# Designing a nanobody against a Thermoactinomyces DUF302 protein

The target is a DUF302 domain-containing protein from Thermoactinomyces.

Target sequence: MYSYVVDVKGASTEQVLKRLEEKIAEHKFRLLWKYDISTKLFEQGIRFNQPYYILELSHADLTKQLLTEHPDCGFLLPAKCMVYWDQEKNTVRLGVLRLSELAKEVESERVKRIAGQLEKRLVEMVNQCTGEEMAS

Starting nanobody, numbered sequentially rather than by an antibody scheme: QVQLQESGGGLVQAGGSLRLSCAASGSISSDYYYTWYRQAPGKQREWVATMYGDGNAYYASSVEGRFTLSRDNAKNTVYLQMNSLKPEDTAVYYCNLQQGGNTYWGQGTQVTVSS

The predicted pose of the binder on its target:
């Protein structure tokens, strides 16, 4: 499975996006790019009726380690997150790309370990964005 | 569809161990992940650990080195081995399964760690 995704009930896409941006800094990532799909498609005359954001993140130290170990690992970077409204499920979906899954093709245990470190940080970060009260 | 049942919770002294089980019934795909969450009274739900179908597992920093995920595919069951338990680990523990874009929750099992 190439992605890790959580459902966030009881929040808007914009609320989840705000939480994510705060956690990005706390987890030592830098937000490089935020792509607002619906707005960008609308500017090109294409209707897309739901909030959808793609975020590209960097972690400077782990990026240096990956590219030093194996320069072609640039294809695994930058780290990617998504936040969108799922109309059918009536929920916000927040997810990250699983770098450990992509790194399976690289015959380097150090690359796999670094990719796993990045993925662990991303998984922990998105789980801190749910903010959902548990029903009992 | 899928039903999850947690078990193995209880009362244990600090420093002790428990093993939680999450048994799944119904149709389980080959492409899934299990997540354990916990919630103490008056607190937000906290992520504990995630295991993917490929065997990769990740742990929250608060439990790493003390908790271990494992699974028995023949029984469709995921285990959370909890060692070196602390009073701060006291919570209701919930099992969560995601497969095919669907999310399933168990009803939870209480873990209480006395000092």
């Amino acid at each position: 499975m190439y992605s890790y995704v959580v459902d966030v009930k009881g929040a808007s896409t914009e609320q989840v996006l705000k939480r994510l941006e705060e956690k990005i800094a706390e987890h030592k990532f830098r937000l490089l790019w935020k792509y607002d799909i619906s707005t960008k498609l609308f500017e090109q005359g294409i209707r897309f009726n739901q909030p959808y954001y793609i975020l590209e993140l960097s972690h400077a130290d782990l990026t240096k380690q990956l590219l030093t170990e194996h320069p072609d690992c640039g294809f695994l970077l930058p780290a990617k997150c998504m936040v969108y409204w799922d109309q059918e499920k009536n929920t916000v979906r927040l997810g990250v790309l699983r770098l450990s899954e992509l790194a399976k093709e690289v015959e380097s245990e150090r690359v796999k370990r670094i990719a796993g470190q990045l993925e662990k940080r991303l998984v922990e970060m998105v789980n801190q964005c749910t903010g959902e009260e548990m029903a009992s | 569809q899928v039903q999850l049942q947690e078990s193995g919770g209880g009362l244990v002294q600090a420093g002790g161990s428990l093993r939680l089980s999450c048994a799944a019934s119904g149709s389980i795909s080959s492409d899934y992940y299990y997540t354990w969450y916990r919630q103490a009274p008056g607190k937000q739900r906290e992520w504990v650990a995630t295991m993917y179908g490929d065997g990769n597992a990740y742990y929250a920093s608060s439990v790493e080195g003390r908790f271990t995920l494992s699974r028995d595919n023949a029984k469709n069951t995921v285990y959370l081995q909890m060692n070196s338990l602390k009073p701060e680990d006291t919570a209701v523990y919930y099992c969560n399964l995601q497969q095919g874009g669907n999310t399933y929750w168990g009803q939870g099992t209480q873990v209480t760690v006395s000092s």

All structures and binding outcomes here are computed predictions, not laboratory measurements.

## The CDR3 and CDR2 loops

Do the substitutions Q98M and G101A make this binder stickier to the target?

Result: No, it is predicted to be about equally sticky, so the starting design remains the template, the best design so far. Binder M98 loses glutamine's hydrogen bond to the target's V5 backbone, while A101 keeps a backbone bond to target K89. A new bond from binder Y52 to target E119 may offset the loss.

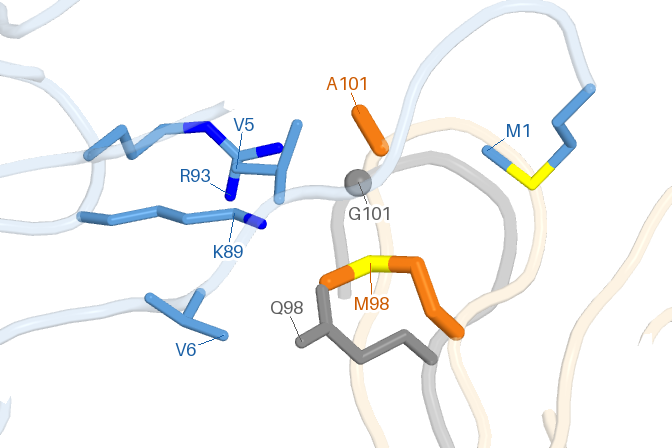
Q98M and G101A near target V5, K89 and R93, with old side chains gray, new ones orange and target residues blue. In every panel, a dashed line is a polar contact in that particular model; the text counts only contacts that most of the models share.

Do Y52F and N56F strengthen, weaken or preserve binding?

Result: They strengthen it, by this prediction, and the candidate becomes the template. Binder F52 still rests against target Y4 and R98, suggesting that the hydroxyl is dispensable. F56 makes fuller contact with target S100, and binder T35 gains a hydrogen bond to target Y4. Either substitution could be responsible.

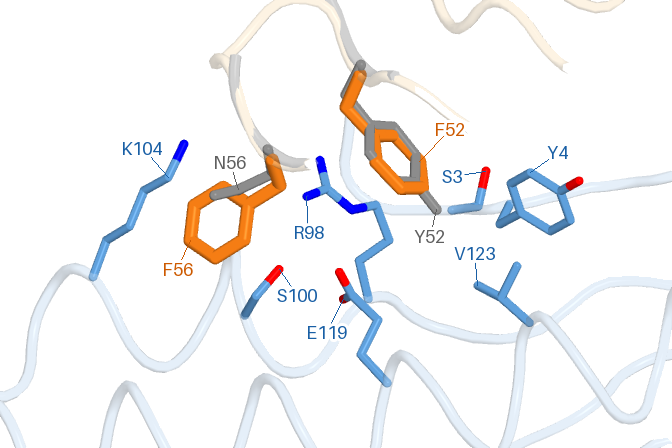
Y52F and N56F beside target Y4, R98 and S100.

Should a candidate with T50D and F52W bind worse than the template?

Result: Yes, it is expected to bind far worse, and it cannot be placed reliably on the target. In the template, T50 hydrogen-bonds to target Y4 and F52 lies against the same residue. A new charge or a larger ring may fit poorly there.

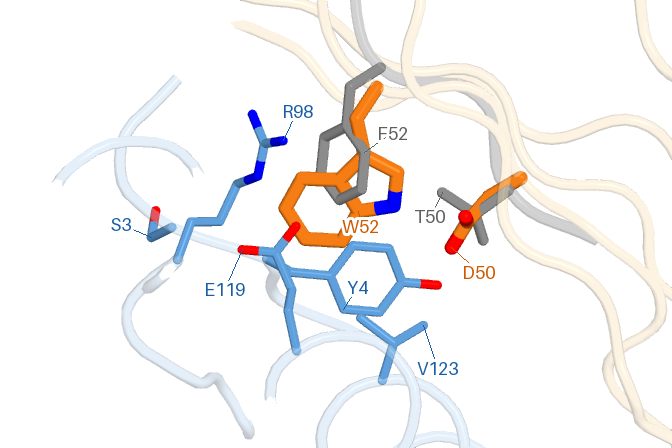
T50D and F52W, laid onto the earlier pose near target Y4 and R98.

What is the verdict on F52L, Q98K and T103H: tighter, looser or the same?

Result: Tighter, as modelled, and all three enter the template. Each keeps its predecessor's contacts: L52 with target Y4 and R98, K98 with the target's V5 backbone, and H103 with target D7. The lysine also brings a positive charge near target R93. Binder Y33 and Y58 gain hydrogen bonds while D31, T35 and Y37 lose theirs, so no single cause stands out.

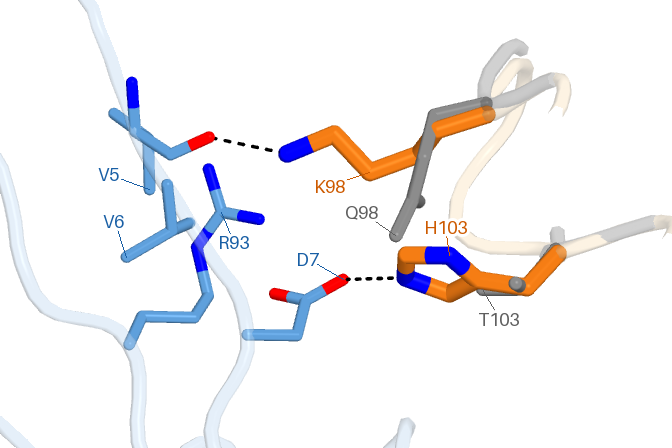
Q98K and T103H near target V5, D7 and R93, with the old binder laid onto the new pose.

## Around binder positions 31, 58 and 101

Do D31F, Y58F and K98R raise, lower or preserve binding?

Result: They lower predicted binding. Binder F58 keeps its ring contacts but lacks the hydroxyl to bond with target R98 and E119. Binder F31 and Y33 both lose touch with target M1. The new arginine forms a salt bridge with target D7, apparently too little compensation.

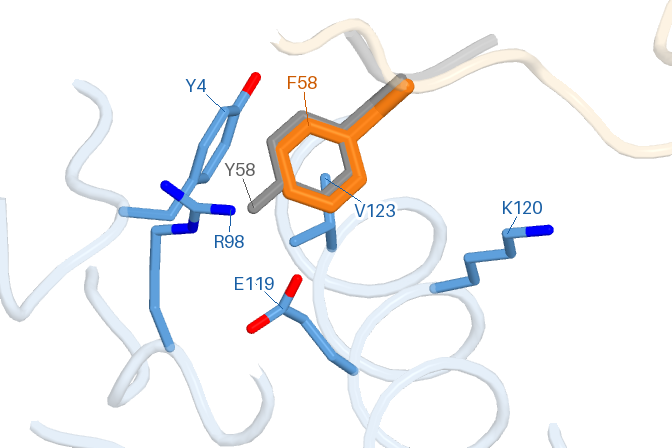
Y58F among target Y4, R98, E119 and V123.

Do Y58D and K98W make the binder stickier?

Result: No, it is predicted to be far less sticky, with no dependable bound structure. Aspartate removes the ring lying against target Y4 and V123 and could repel target E119. Tryptophan may also be too bulky where lysine reaches the target's V5 backbone.

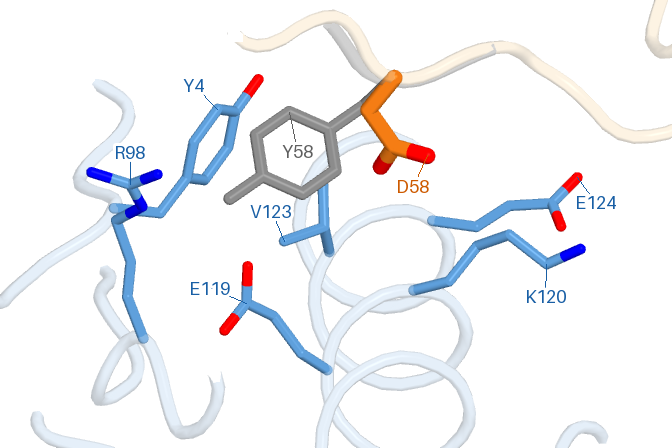
Y58D, laid onto the earlier pose near target Y4, R98 and E119.

What is the best estimate for D31L with G101V: stronger, weaker or unchanged binding?

Result: Much weaker, by the computed estimate. Binder V101 presses against target K89 and R93, but L31 only grazes target M1, and binder K98 loses its bond to the target's V5 backbone. Replacing flexible glycine may shift CDR3. New framework contacts with target E132 and M134 do not rescue the candidate.

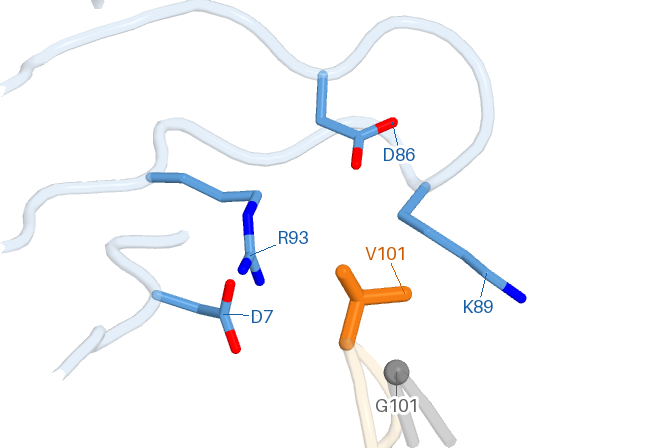
G101V beside target K89 and R93.

Should the F56D and Y58E candidate bind worse than the template?

Result: Yes, far worse in the prediction, which settles on no clear binding position. Binder F56 has only light contacts to lose, whereas Y58 supplies both packing and hydrogen bonds. Losing that ring while adding negative charges near target E119 is a plausible cause.

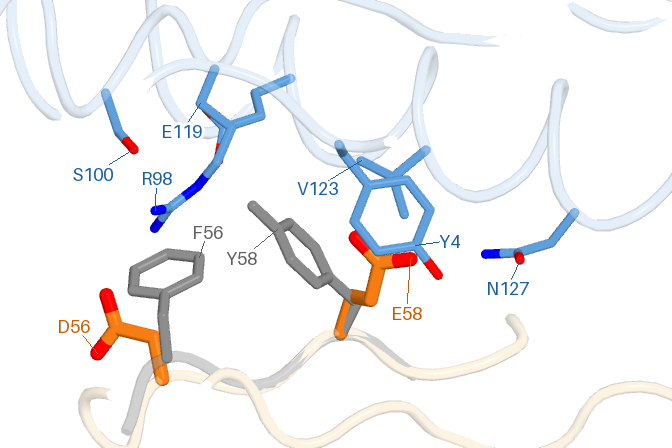
F56D and Y58E, laid onto the earlier pose near target Y4, R98 and E119.

## Binder Y33 and the neighbouring loops

Is binding tighter, looser or the same with Y33Q and D54Q?

Result: Looser, as modelled. The template's Y33 lies against target M1, Y4 and V5 and hydrogen-bonds to the backbone of that strand, which glutamine merely brushes. Neutral Q54 avoids the like charge of target E101 but gives up the salt bridge to target R98.

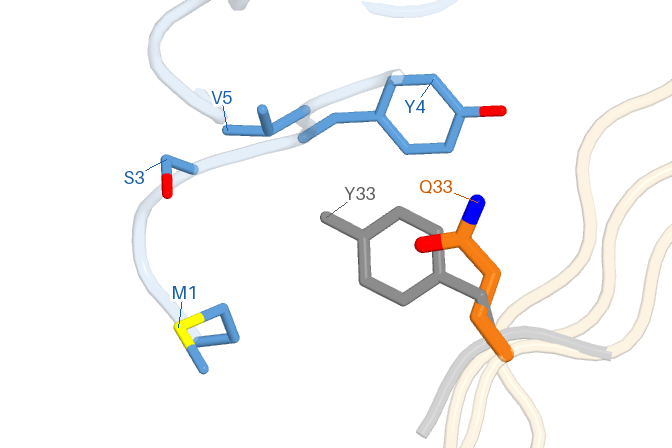
Y33Q alongside target M1, S3, Y4 and V5.

Do Y33V and G101T raise, lower or preserve binding?

Result: They lower computed binding. Binder V33 makes no lasting contact, probably because it is too short, and D31 loses target M1. Closer contact between binder T101 and target K89 does not appear to make up for this.

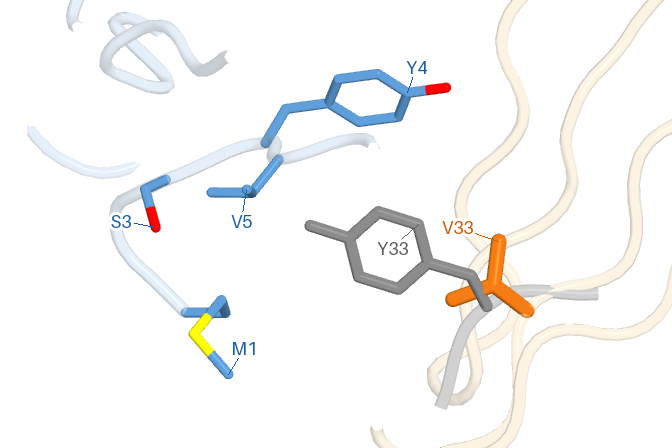
Y33V near target M1, S3, Y4 and V5.

Do L52Y and H103Y make the binder stickier?

Result: No, it is predicted to be far less sticky, and its placement becomes uncertain. The tyrosines could disturb L52's fit against target Y4 and R98 or H103's hydrogen bond to target D7. The starting design docks with Y52, however, so tyrosine there is not always incompatible.

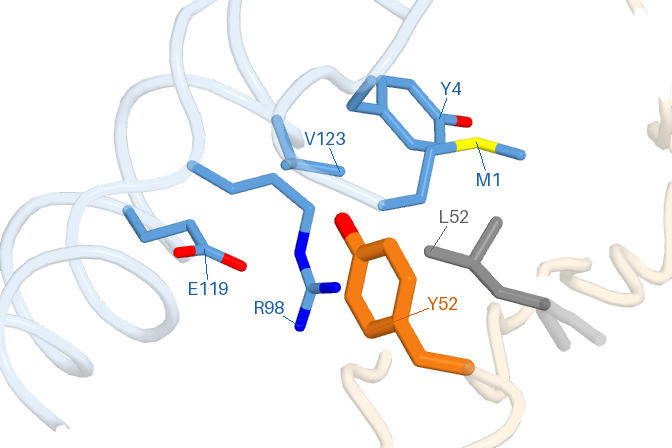
L52Y beside target Y4, R98 and E119.

Would Y33T, F56S and Y58W strengthen, weaken or preserve binding?

Result: They weaken it, by this prediction. Binder W58 still covers target Y4 and V123 but lacks tyrosine's hydrogen bonds, although S56 gains one to target R98. Binder T33 loses hold of the target strand, as valine does, again suggesting that a short side chain cannot reach.

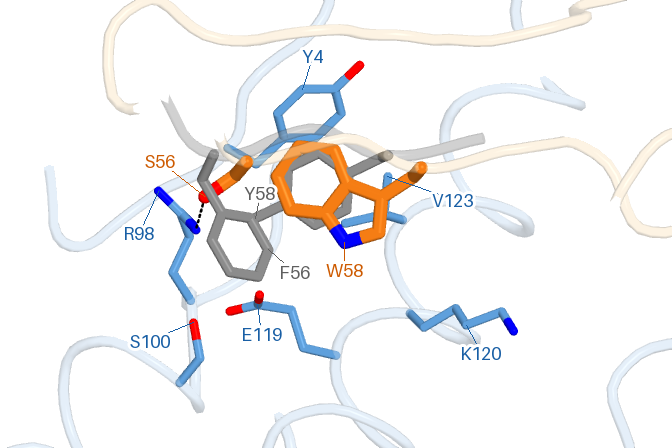
Y58W and F56S among target Y4, R98, K120 and V123.

## Contacts across the binding loops

Should a candidate with D54N, G101A and H103E bind worse than the template?

Result: Yes, it is expected to bind far worse, and no trustworthy complex emerges. Asparagine removes the charge that pairs with target R98, while glutamate puts an acid where histidine bonds to acidic target D7. These charge changes seem likelier causes than G101A, which also appears in the roughly neutral first candidate.

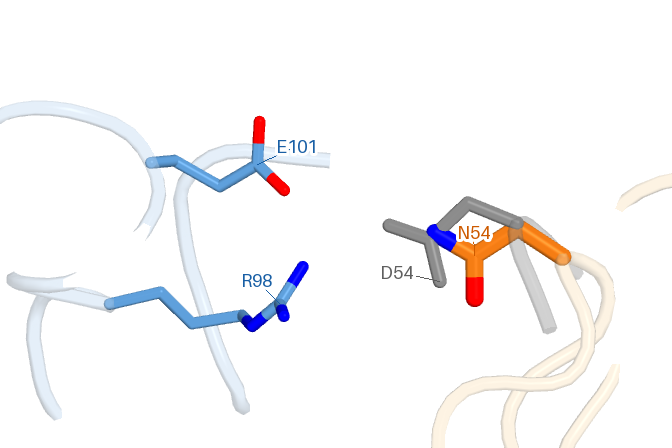
D54N beside target R98 and E101.

What is the verdict on Y33W, K98D and G101V: tighter, looser or the same?

Result: Far looser, as modelled, with no reliable docking arrangement. Binder Y33 and K98 both hydrogen-bond to the target's V5 backbone, and a bulkier ring and a short acid may be unable to do so. The effect of G101V cannot be separated from theirs.

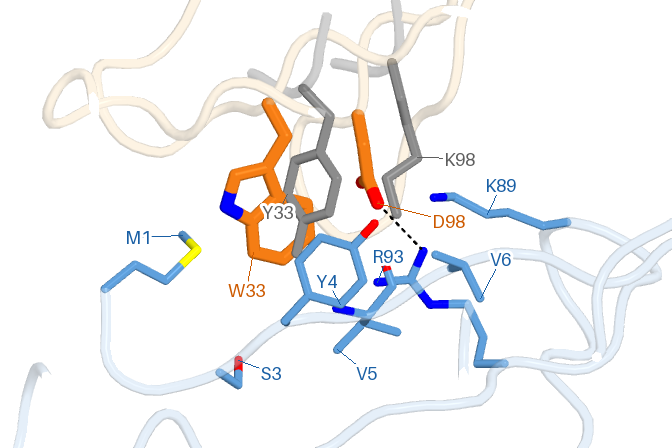
Y33W and K98D near target S3, Y4, V5 and R93.

Do D31Q and Y58S raise, lower or preserve binding?

Result: They lower predicted binding sharply and leave the bound position unresolved. Serine keeps a hydroxyl but probably cannot reach target R98 and E119, and it has no ring to cover target Y4 and V123. D31Q may also disturb the contact with target M1.

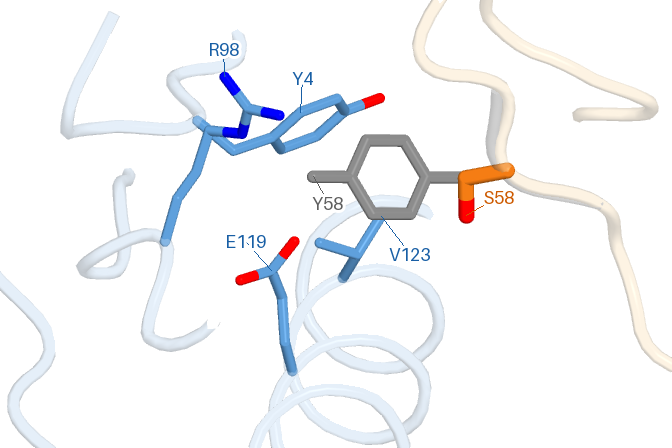
Y58S, laid onto the earlier pose near target Y4, R98, E119 and V123.

Do G53S and F56V make the binder stickier?

Result: Yes, it is predicted to be stickier, and both substitutions join the template. Binder S53 lightly touches target M1, V56 only skims target R98, and Y33 loses its packing against target V5 while keeping its hydrogen bonds. These contacts do not explain the gain.

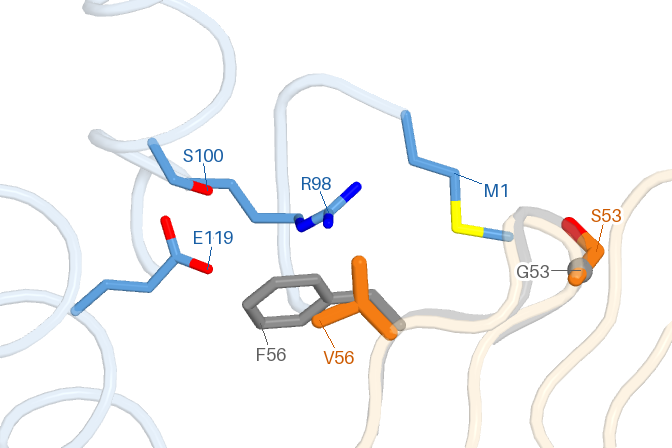
G53S and F56V near target M1, R98 and S100.

## What this target wants from a binder

The best design carries Y52L, G53S, N56V, Q98K and T103H. It is predicted to bind far better than the starting nanobody, with moderate confidence in the modelled interface.

Final sequence: QVQLQESGGGLVQAGGSLRLSCAASGSISSDYYYTWYRQAPGKQREWVATMLSDGVAYYASSVEGRFTLSRDNAKNTVYLQMNSLKPEDTAVYYCNLKQGGNHYWGQGTQVTVSS

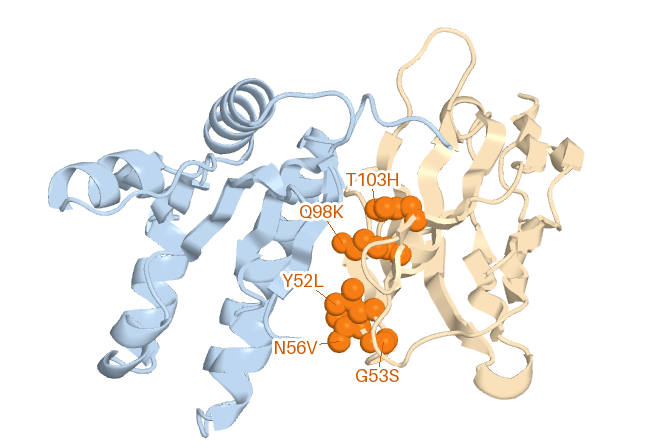
The final complex, with the target pale blue, the binder pale orange and side chains that differ from the start as orange spheres.

The predictions favor tyrosines at binder positions 33 and 58, each combining ring packing with hydrogen bonds. Y33 bonds to the backbone of target S3 and V5, while Y58 bonds to target R98 and E119. Together with binder T50 and hydrophobic L52, they gather around target Y4. Every candidate replacing either tyrosine fares worse, although each also carries other substitutions.

Around this core, the favored design pairs binder D54 with target R98, and binder K98 and H103 with target D7. The long lysine also reaches the target's V5 backbone. In the unchanged framework, binder W47 rests against the target helix at V123, E124 and N127, and binder E64 forms a salt bridge with target K120. Binder position 56 does not seem to need a ring.

As far as combined substitutions can show, the predictions argue against short side chains at binder positions 33 and 58, acids at 50, 58, 98 and 103, and branched residues in place of G101. They also favor keeping position 52 modest in size, with leucine over tyrosine or tryptophan.